Engineer: The target is a histidine kinase from Pseudomonadaceae, possibly just one domain of it, and the binder is a 79-residue minibinder.

Target sequence: MASALRLNTLLNRQFQPDDRLLDTLRNELKLLDGLCRTLGVSELSSFVDTTALELQAAVAMLDDEAKKAVPEPDPQTGQIWGIEDVSWQPVAAGMSTLEALQHHLRKSPHSGLNSNKVRDLLEELDYCISTLAPLETEGAQFHLAVDESGQR

Starting design: MTFDDLKNPEDMEKFLMNVLHRMAKRAKSREELERYLEFVRKLLDKLYKRFKKERGPDDRELEKVVERIEKAFEEALSS

This is the structural model for those sequences.
């Protein structure tokens, strides 16, 4: 099963999805949560939201006739869920976890991760940090959505 | 997530209750609530047929799960 995480942000009640698929963070999530616990920061999985995936799966279960019962898209999100239906976390809290993971992975060898995997994790962490850092002072919120669109 | 990811009536219950509660929270009028719960009812019908076929006609666990979901429908409509 191919799945990834996708970074979503909320600033001034404006929902912003992101196109980058973070598949290595998704695949190593359990290991990264363990590192978070060791480092004394919030687990990466505490920022994950499954709402969109669950509702997408619900719609996919219905044949075309039954899909007529599917709710209209929310104007703010374009989805059958609204911004208040999903979890949002302060960017500052996420930055603490992401930066701790980045710093640790740059400095320490890991027996459970080969060098290619570490490189991929660092690229994805750098992407998240670069995207979120300018939003931190703006009071933005974020979550990591589970995305299985690559399974089509 | 697919049908196959829901392996037992407990999985079905968690999934449907989660969807039901999100739809009830989203609804801003009685009319929207009824439409959104119709969506959840169609999901329940589909999953019930699947589990009934797989588990046989006298599965107490499945029927208790359906009963709890039906009560949740009634509670949502009574609010």
């Amino acid at each position: 099963m191919a799945s990834a995480l996708r970074l979503n942000t909320l600033l001034n009640r404006q929902f912003q999805p992101d196109d980058r698929l973070l598949d290595t963070l998704r695949n190593e999530l359990k290991l990264l949560d363990g590192l978070c616990r060791t480092l004394g920061v919030s687990e990466l999985s505490s920022f994950v939201d499954t709402t969109a995936l669950e509702l997408q799966a619900a719609v996919a279960m219905l044949d075309d006739e039954a899909k007529k019962a599917v709710p209209e898209p929310d104007p703010q999100t374009g989805q059958i869920w609204g911004i208040e239906d999903v979890s949002w976390q302060p960017v500052a809290a996420g930055m603490s976890t992401l930066e701790a993971l980045q710093h640790h992975l740059r400095k320490s060898p890991h027996s459970g991760l080969n060098s290619n995997k570490v490189r991929d994790l660092l690229e994805e962490l750098d992407y998240c940090i670069s995207t979120l850092a300018p939003l931190e002072t703006e009071g933005a919120q974020f979550h990591l959505a589970v995305d299985e669109s690559g399974q089509r | 997530m697919t049908f196959d990811d829901l392996k037992n009536p407990e999985d079905m219950e968690k999934f449907l209750m989660n969807v039901l509660h999100r739809m009830a929270k989203r609804a801003k009028s009685r009319e929207e609530l009824e439409r959104y719960l119709e969506f959840v009812r169609k999901l329940l019908d589909k999953l019930y047929k699947r589990f009934k076929k797989e588990r046989g006609p006298d599965d107490r666990e499945l029927e208790k799960v359906v009963e709890r979901i039906e009560k949740a429908f009634e509670e949502a409509l009574s609010s």

Where is the site?

Analyst: It covers a largely nonpolar helical stretch of the target, including L55, A58, V59, M61 and L62, a loop carrying A69, V70 and P71, and an acidic region around D74, E84 and D85. The binder presents two helices and its N-terminal loop. All structures and outcomes here are model predictions, so experiments might show otherwise.

Engineer: The first round swaps M23F into the starting design. The binder's M23, on helix 1, rests against target L55.

Analyst: That is a predicted loss, and the swap is dropped. The model cannot place the variant reliably. A rigid ring may fit here less easily than flexible methionine.

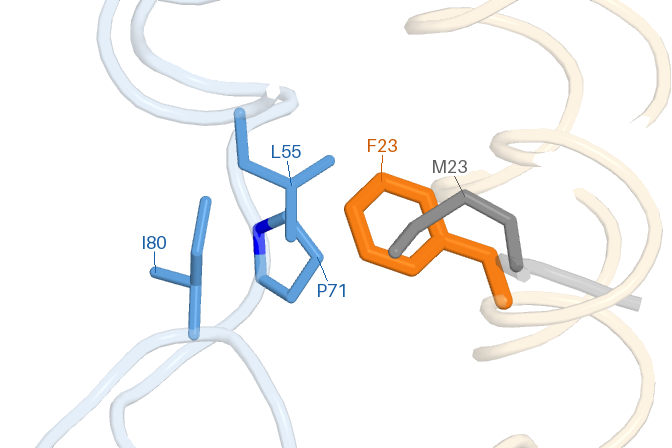
M23F near target L55, P71 and I80, with the old side chain gray, the new one orange and target residues blue. These views use one predicted model apiece and draw its polar contacts as dashes; only those that persist from model to model count as bonds in the text.

Engineer: What about R35W+K42W, on helix 2? R35 forms a salt bridge with target E72, and K42 lies against target A66 and A69.

Analyst: The pair comes out behind in the prediction, with no dependable binding geometry. Losing the charge pair or adding two bulky rings could be responsible.

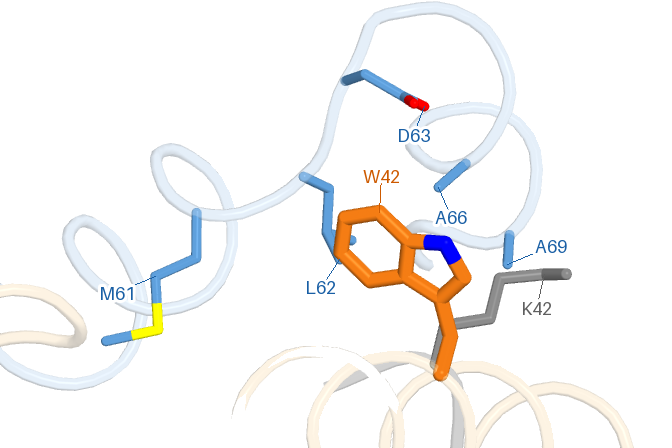
K42W laid onto the earlier design's pose, near target L62, A66 and A69.

Engineer: Next is F15M+E38L. F15, on helix 1, contacts target A58 and M61, while E38, on helix 2, only grazes target A69.

Analyst: This variant is less likely to bind, by the model, and its placement is uncertain. Methionine may cover that nonpolar patch less well than a flat ring, but E38L could also contribute.

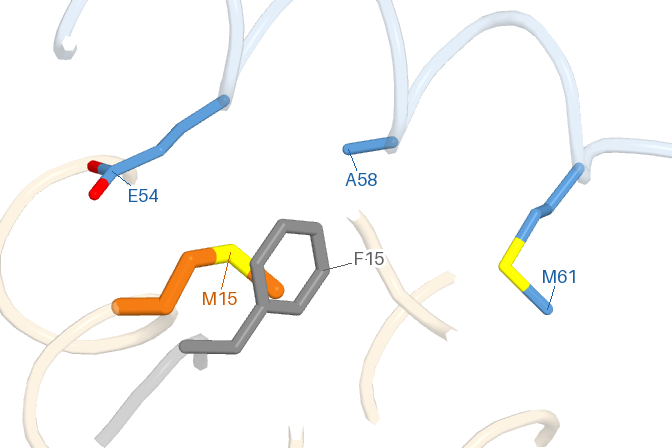
F15M beside target E54, A58 and M61.

Engineer: And F15Y+E38K, replacing the same ring over target A58 and M61 and the same glutamate near A69?

Analyst: It is predicted to be deleterious, again without a trustworthy pose. Tyrosine adds a hydroxyl that may lack a partner there, though the charge reversal at 38 is another possible cause.

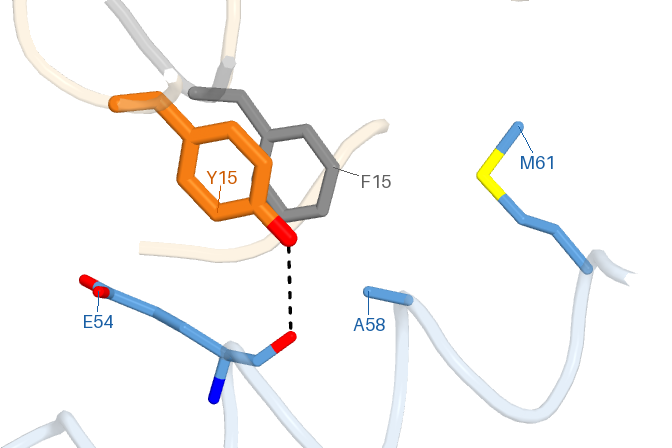
F15Y beside target E54, A58 and M61.

Engineer: Take F15Q+R22A. Besides F15 on its nonpolar patch, this replaces R22 on helix 1, which hydrogen-bonds to target T51 and the D85 backbone and pairs with E54.

Analyst: The combination is expected to reduce affinity. No reliable complex emerges, so the two effects stay entangled. All three F15 variants fall behind, suggesting that phenylalanine matters, but each carries a second swap.

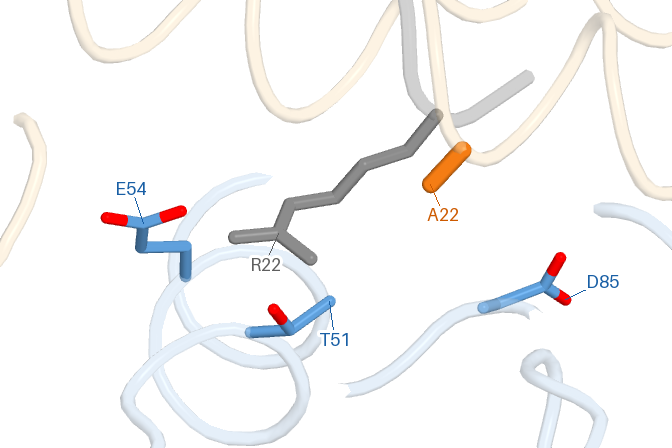
R22A near target T51, E54 and D85.

Engineer: How does R35W+L47D fare? R35 has its salt bridge to target E72, and L47, on helix 2, touches target M61.

Analyst: The prediction puts it behind, with its position on the target unresolved. Aspartate is a poor chemical match for methionine, although R35W also appears in an earlier loss. The starting design remains the working design.

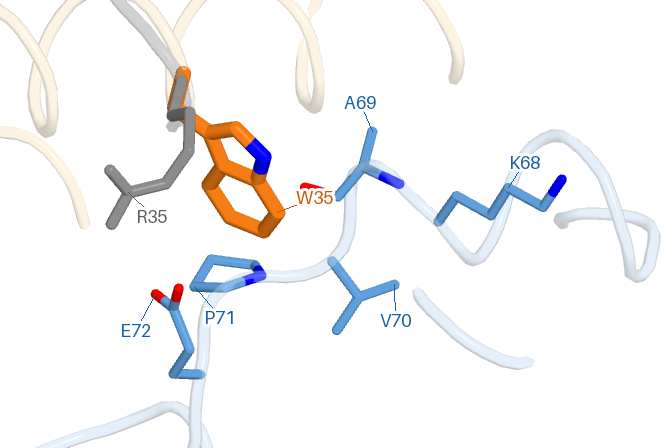
R35W laid onto the earlier design's pose, near target K68, A69, P71 and E72.

Engineer: Now Y36F alone. Y36, on helix 2, leans against target P71.

Analyst: It is a predicted loss, and the pose becomes doubtful. Only a hydroxyl is removed, and the contacts do not explain why that matters.

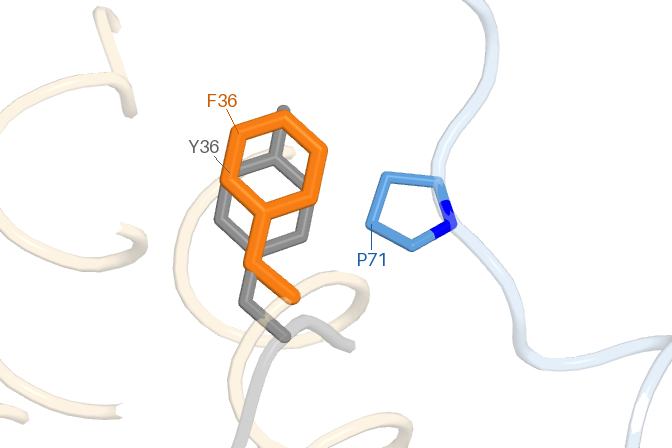
Y36F next to target P71.

Engineer: What about K25R+Y36F? Y36 has that contact with target P71, and K25, on helix 1, hydrogen-bonds to the backbone of target E84.

Analyst: Together they give a predicted gain, and both enter the working design. F36 keeps the P71 contact, while R25 only brushes target D85. Since Y36F alone falls behind, K25R makes the difference in this pairing. Arginine's broad charged group may suit the acidic region, though so faint a contact is thin evidence.

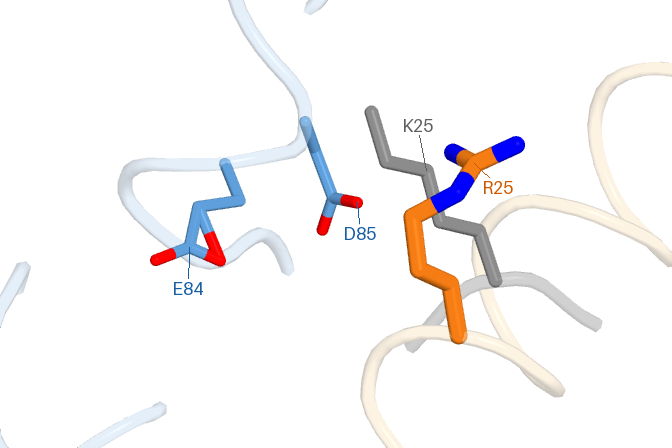
K25R beside target E84 and D85.

Engineer: In the N-terminal loop, the binder's M1 now lightly touches target L53 and A57. What does M1I do?

Analyst: It is predicted to be neutral, so M1 stays. Isoleucine just reaches target E54 and A57, apparently trading one marginal contact for another.

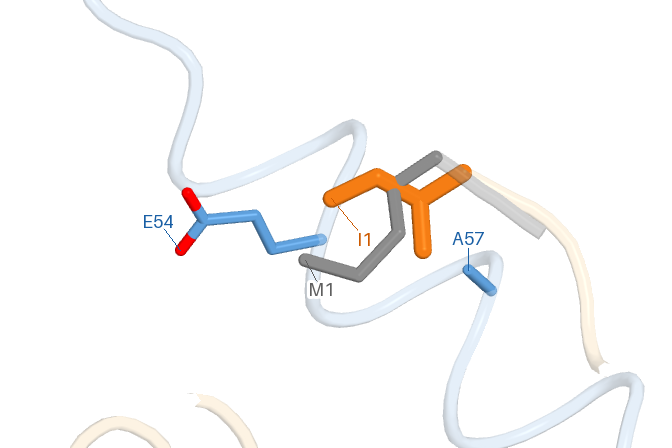
M1I near target E54 and A57.

Engineer: In the same loop, F3 sits against target M61. How about F3K?

Analyst: That comes out ahead in the prediction and is carried forward. K3 hardly reaches M61, and the binder's L43 loses its contact with that residue too, so the contacts do not account for the gain. Perhaps this edge position simply suits a polar side chain.

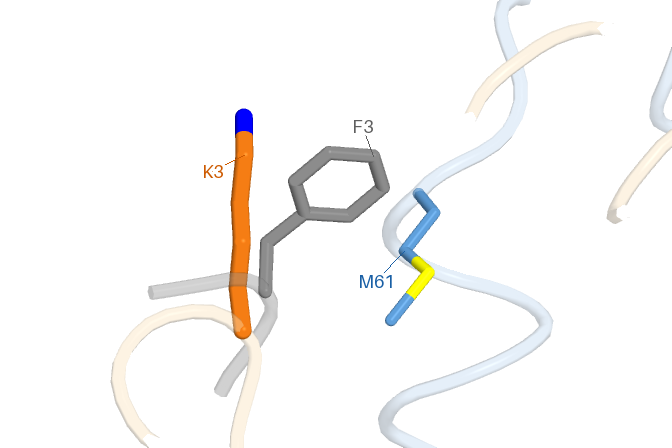
F3K next to target M61.

Engineer: Then R26K+F36Q. R26, on helix 1, hydrogen-bonds to the target backbone at E72 and I80, lies against I80 and D74, and forms a salt bridge with D74. F36 rests on target P71.

Analyst: The predicted loss is large, and no convincing pose remains. Lysine keeps the charge but offers fewer hydrogen-bonding options, while glutamine removes a ring from against proline. Either could be costly, and both are discarded.

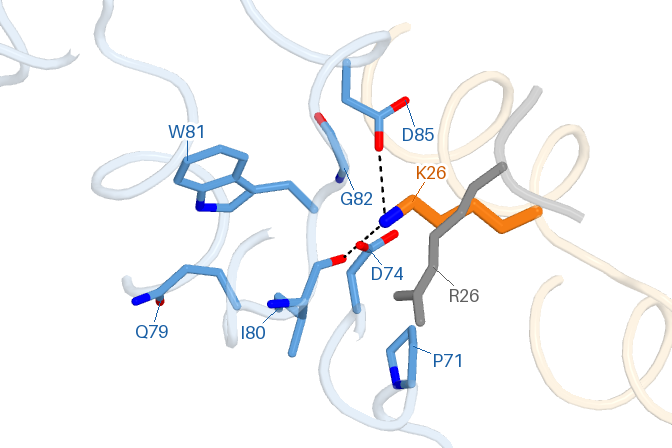
R26K among target P71, D74, I80, W81 and D85.

Engineer: What happens with F39E? F39, on helix 2, is surrounded by target V59, L62, A69, V70 and P71.

Analyst: It is far less likely to bind, by the model, which finds no secure placement for it. This single swap probably strips out central hydrophobic packing and forces a charge into nonpolar surroundings.

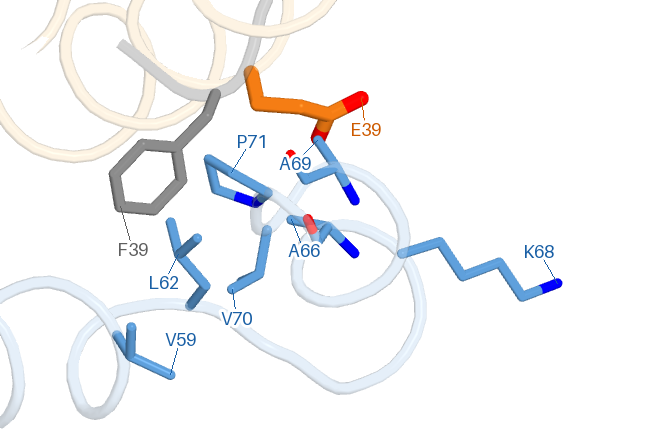
F39E laid onto the earlier design's pose, among target V59, L62, A69, V70 and P71.

Engineer: Next comes R22V. In the working design, R22 lies against target T51 and hydrogen-bonds to it and to the D85 backbone.

Analyst: This is a large predicted gain, and V22 is kept. Valine nestles against target L55 and D85. Elsewhere, the binder's M1 settles onto target L53 and A57 and makes a backbone hydrogen bond to E148. R26 loses its bonds to the target backbone, and the binder's E32 no longer sits close to the like-charged target E72. A compact nonpolar residue may let the whole binder seat better. The earlier R22A came with F15Q, so it says little about small residues here.

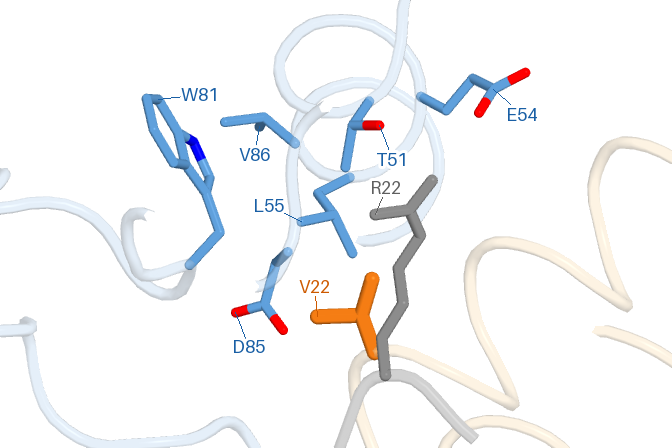
R22V near target T51, E54, L55 and D85.

Engineer: What does M23F do in this working design, where M23 contacts target P71?

Analyst: This time it is predicted to be neutral, and M23 stays. The ring reaches target L55, V70, P71 and I80, while the binder's R35 loses contact with target A69. Given the earlier loss, room for a ring seems to depend on the surrounding residues, and wider contact need not bring a benefit.

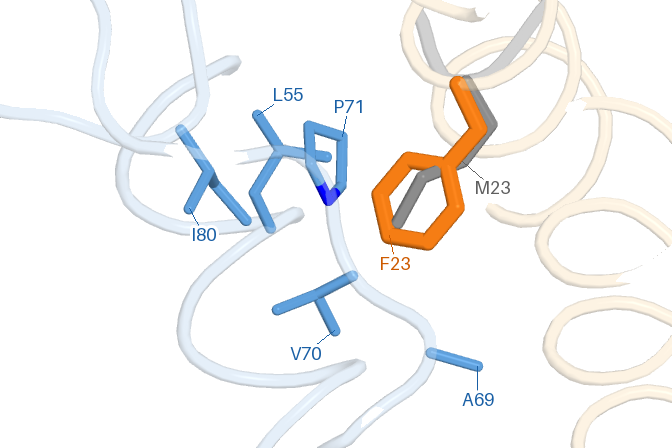
M23F among target L55, V70, P71 and I80.

Engineer: And R35Y, with R35 now lying against target A69?

Analyst: The prediction is essentially unchanged, so R35 remains. Tyrosine keeps the A69 contact, and the binder's M23 and F39 pick up target V70 and A69 respectively. Position 35 apparently needs no charge in this pose.

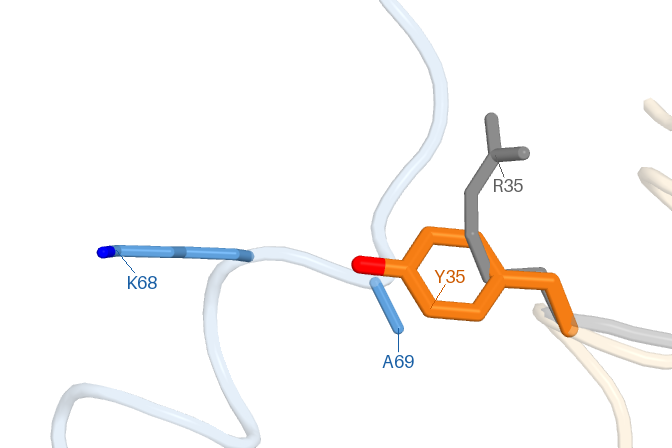
R35Y beside target K68 and A69.

Engineer: Consider the reversal R25K. R25 now forms a salt bridge with target D85.

Analyst: It is expected to reduce affinity, and R25 stays. Lysine keeps the bridge and bonds to the backbone of target E84. The binder's R26 and R35 also gain bonds to the target backbone, but F39 loses target A66. Extra hydrogen bonds may not offset altered packing, and both comparisons at position 25 favor arginine.

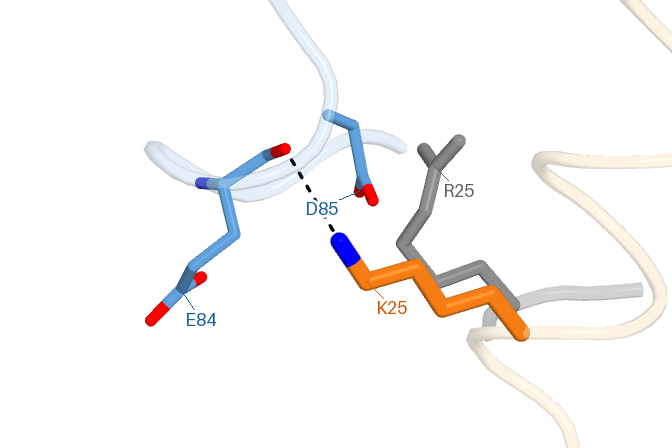
R25K beside target E84 and D85.

Engineer: How about L47W? L47 now makes only glancing contact with target M61.

Analyst: That falls far behind in the prediction and is dropped. Tryptophan does lie more fully against M61, so the contacts alone do not explain the loss. Its bulk may disturb how helix 2 sits.

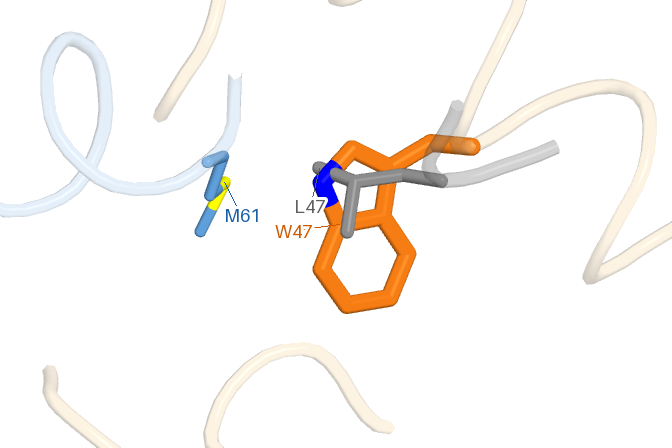
L47W next to target M61.

Engineer: What about K3E+H21R? K3 skims target M61, and H21, on helix 1, has no consistent contact with the target.

Analyst: The pair is predicted to be beneficial, and both are kept. E3 lies against M61, and R21 hydrogen-bonds to the backbone of target D85. The binder's N18 gains a hydrogen bond to target T51, M23 reaches V70, and R25 rests against E84. Another arginine plausibly suits the acidic region, but neither swap can be credited separately.

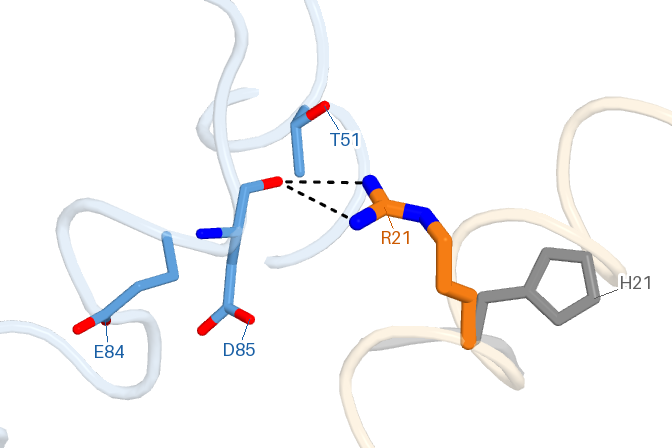
H21R near target T51, E84 and D85.

Engineer: Which design is best overall?

Analyst: That one, carrying F3E+H21R+R22V+K25R+Y36F relative to the start. It comes out far ahead of the starting design in the prediction, with a confidently modelled interface.

Final design: MTEDDLKNPEDMEKFLMNVLRVMARRAKSREELERFLEFVRKLLDKLYKRFKKERGPDDRELEKVVERIEKAFEEALSS

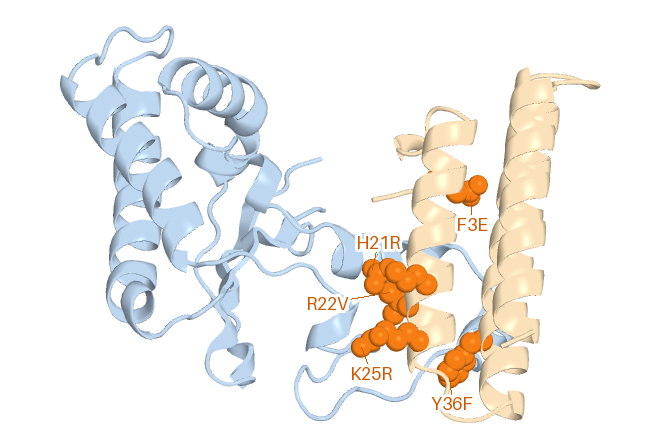
The whole final complex, with the target pale blue, the binder pale orange and side chains that differ from the start as orange spheres.

Engineer: So what does this target want from a binder?

Analyst: The predictions favor a nonpolar center with arginines alongside it. The binder's F39 has the clearest support, lying among target A58, V59, L62, A66, A69 and V70. Around it, F15, V19 and L43 cover the target helix, while M23 and F36 meet the loop at V70 and P71. Position 22 does much better with compact valine, against target L55, than with arginine.

Facing target D74, E84 and D85, the predictions favor arginine at binder positions 25, 26 and 21, though only 25 is compared in isolation. N18 and K46 add hydrogen bonds to the target helix. At the edges, position 3 accepts either charge, position 1 tolerates isoleucine, and position 35 tolerates tyrosine.

The predictions argue against a negative charge at 39, tryptophan at 47 and lysine at 25, and more tentatively against replacing F15 or combining lysine at 26 with glutamine at 36. They also favor judging each swap in its current surroundings, since added contacts alone do not ensure a modelled gain.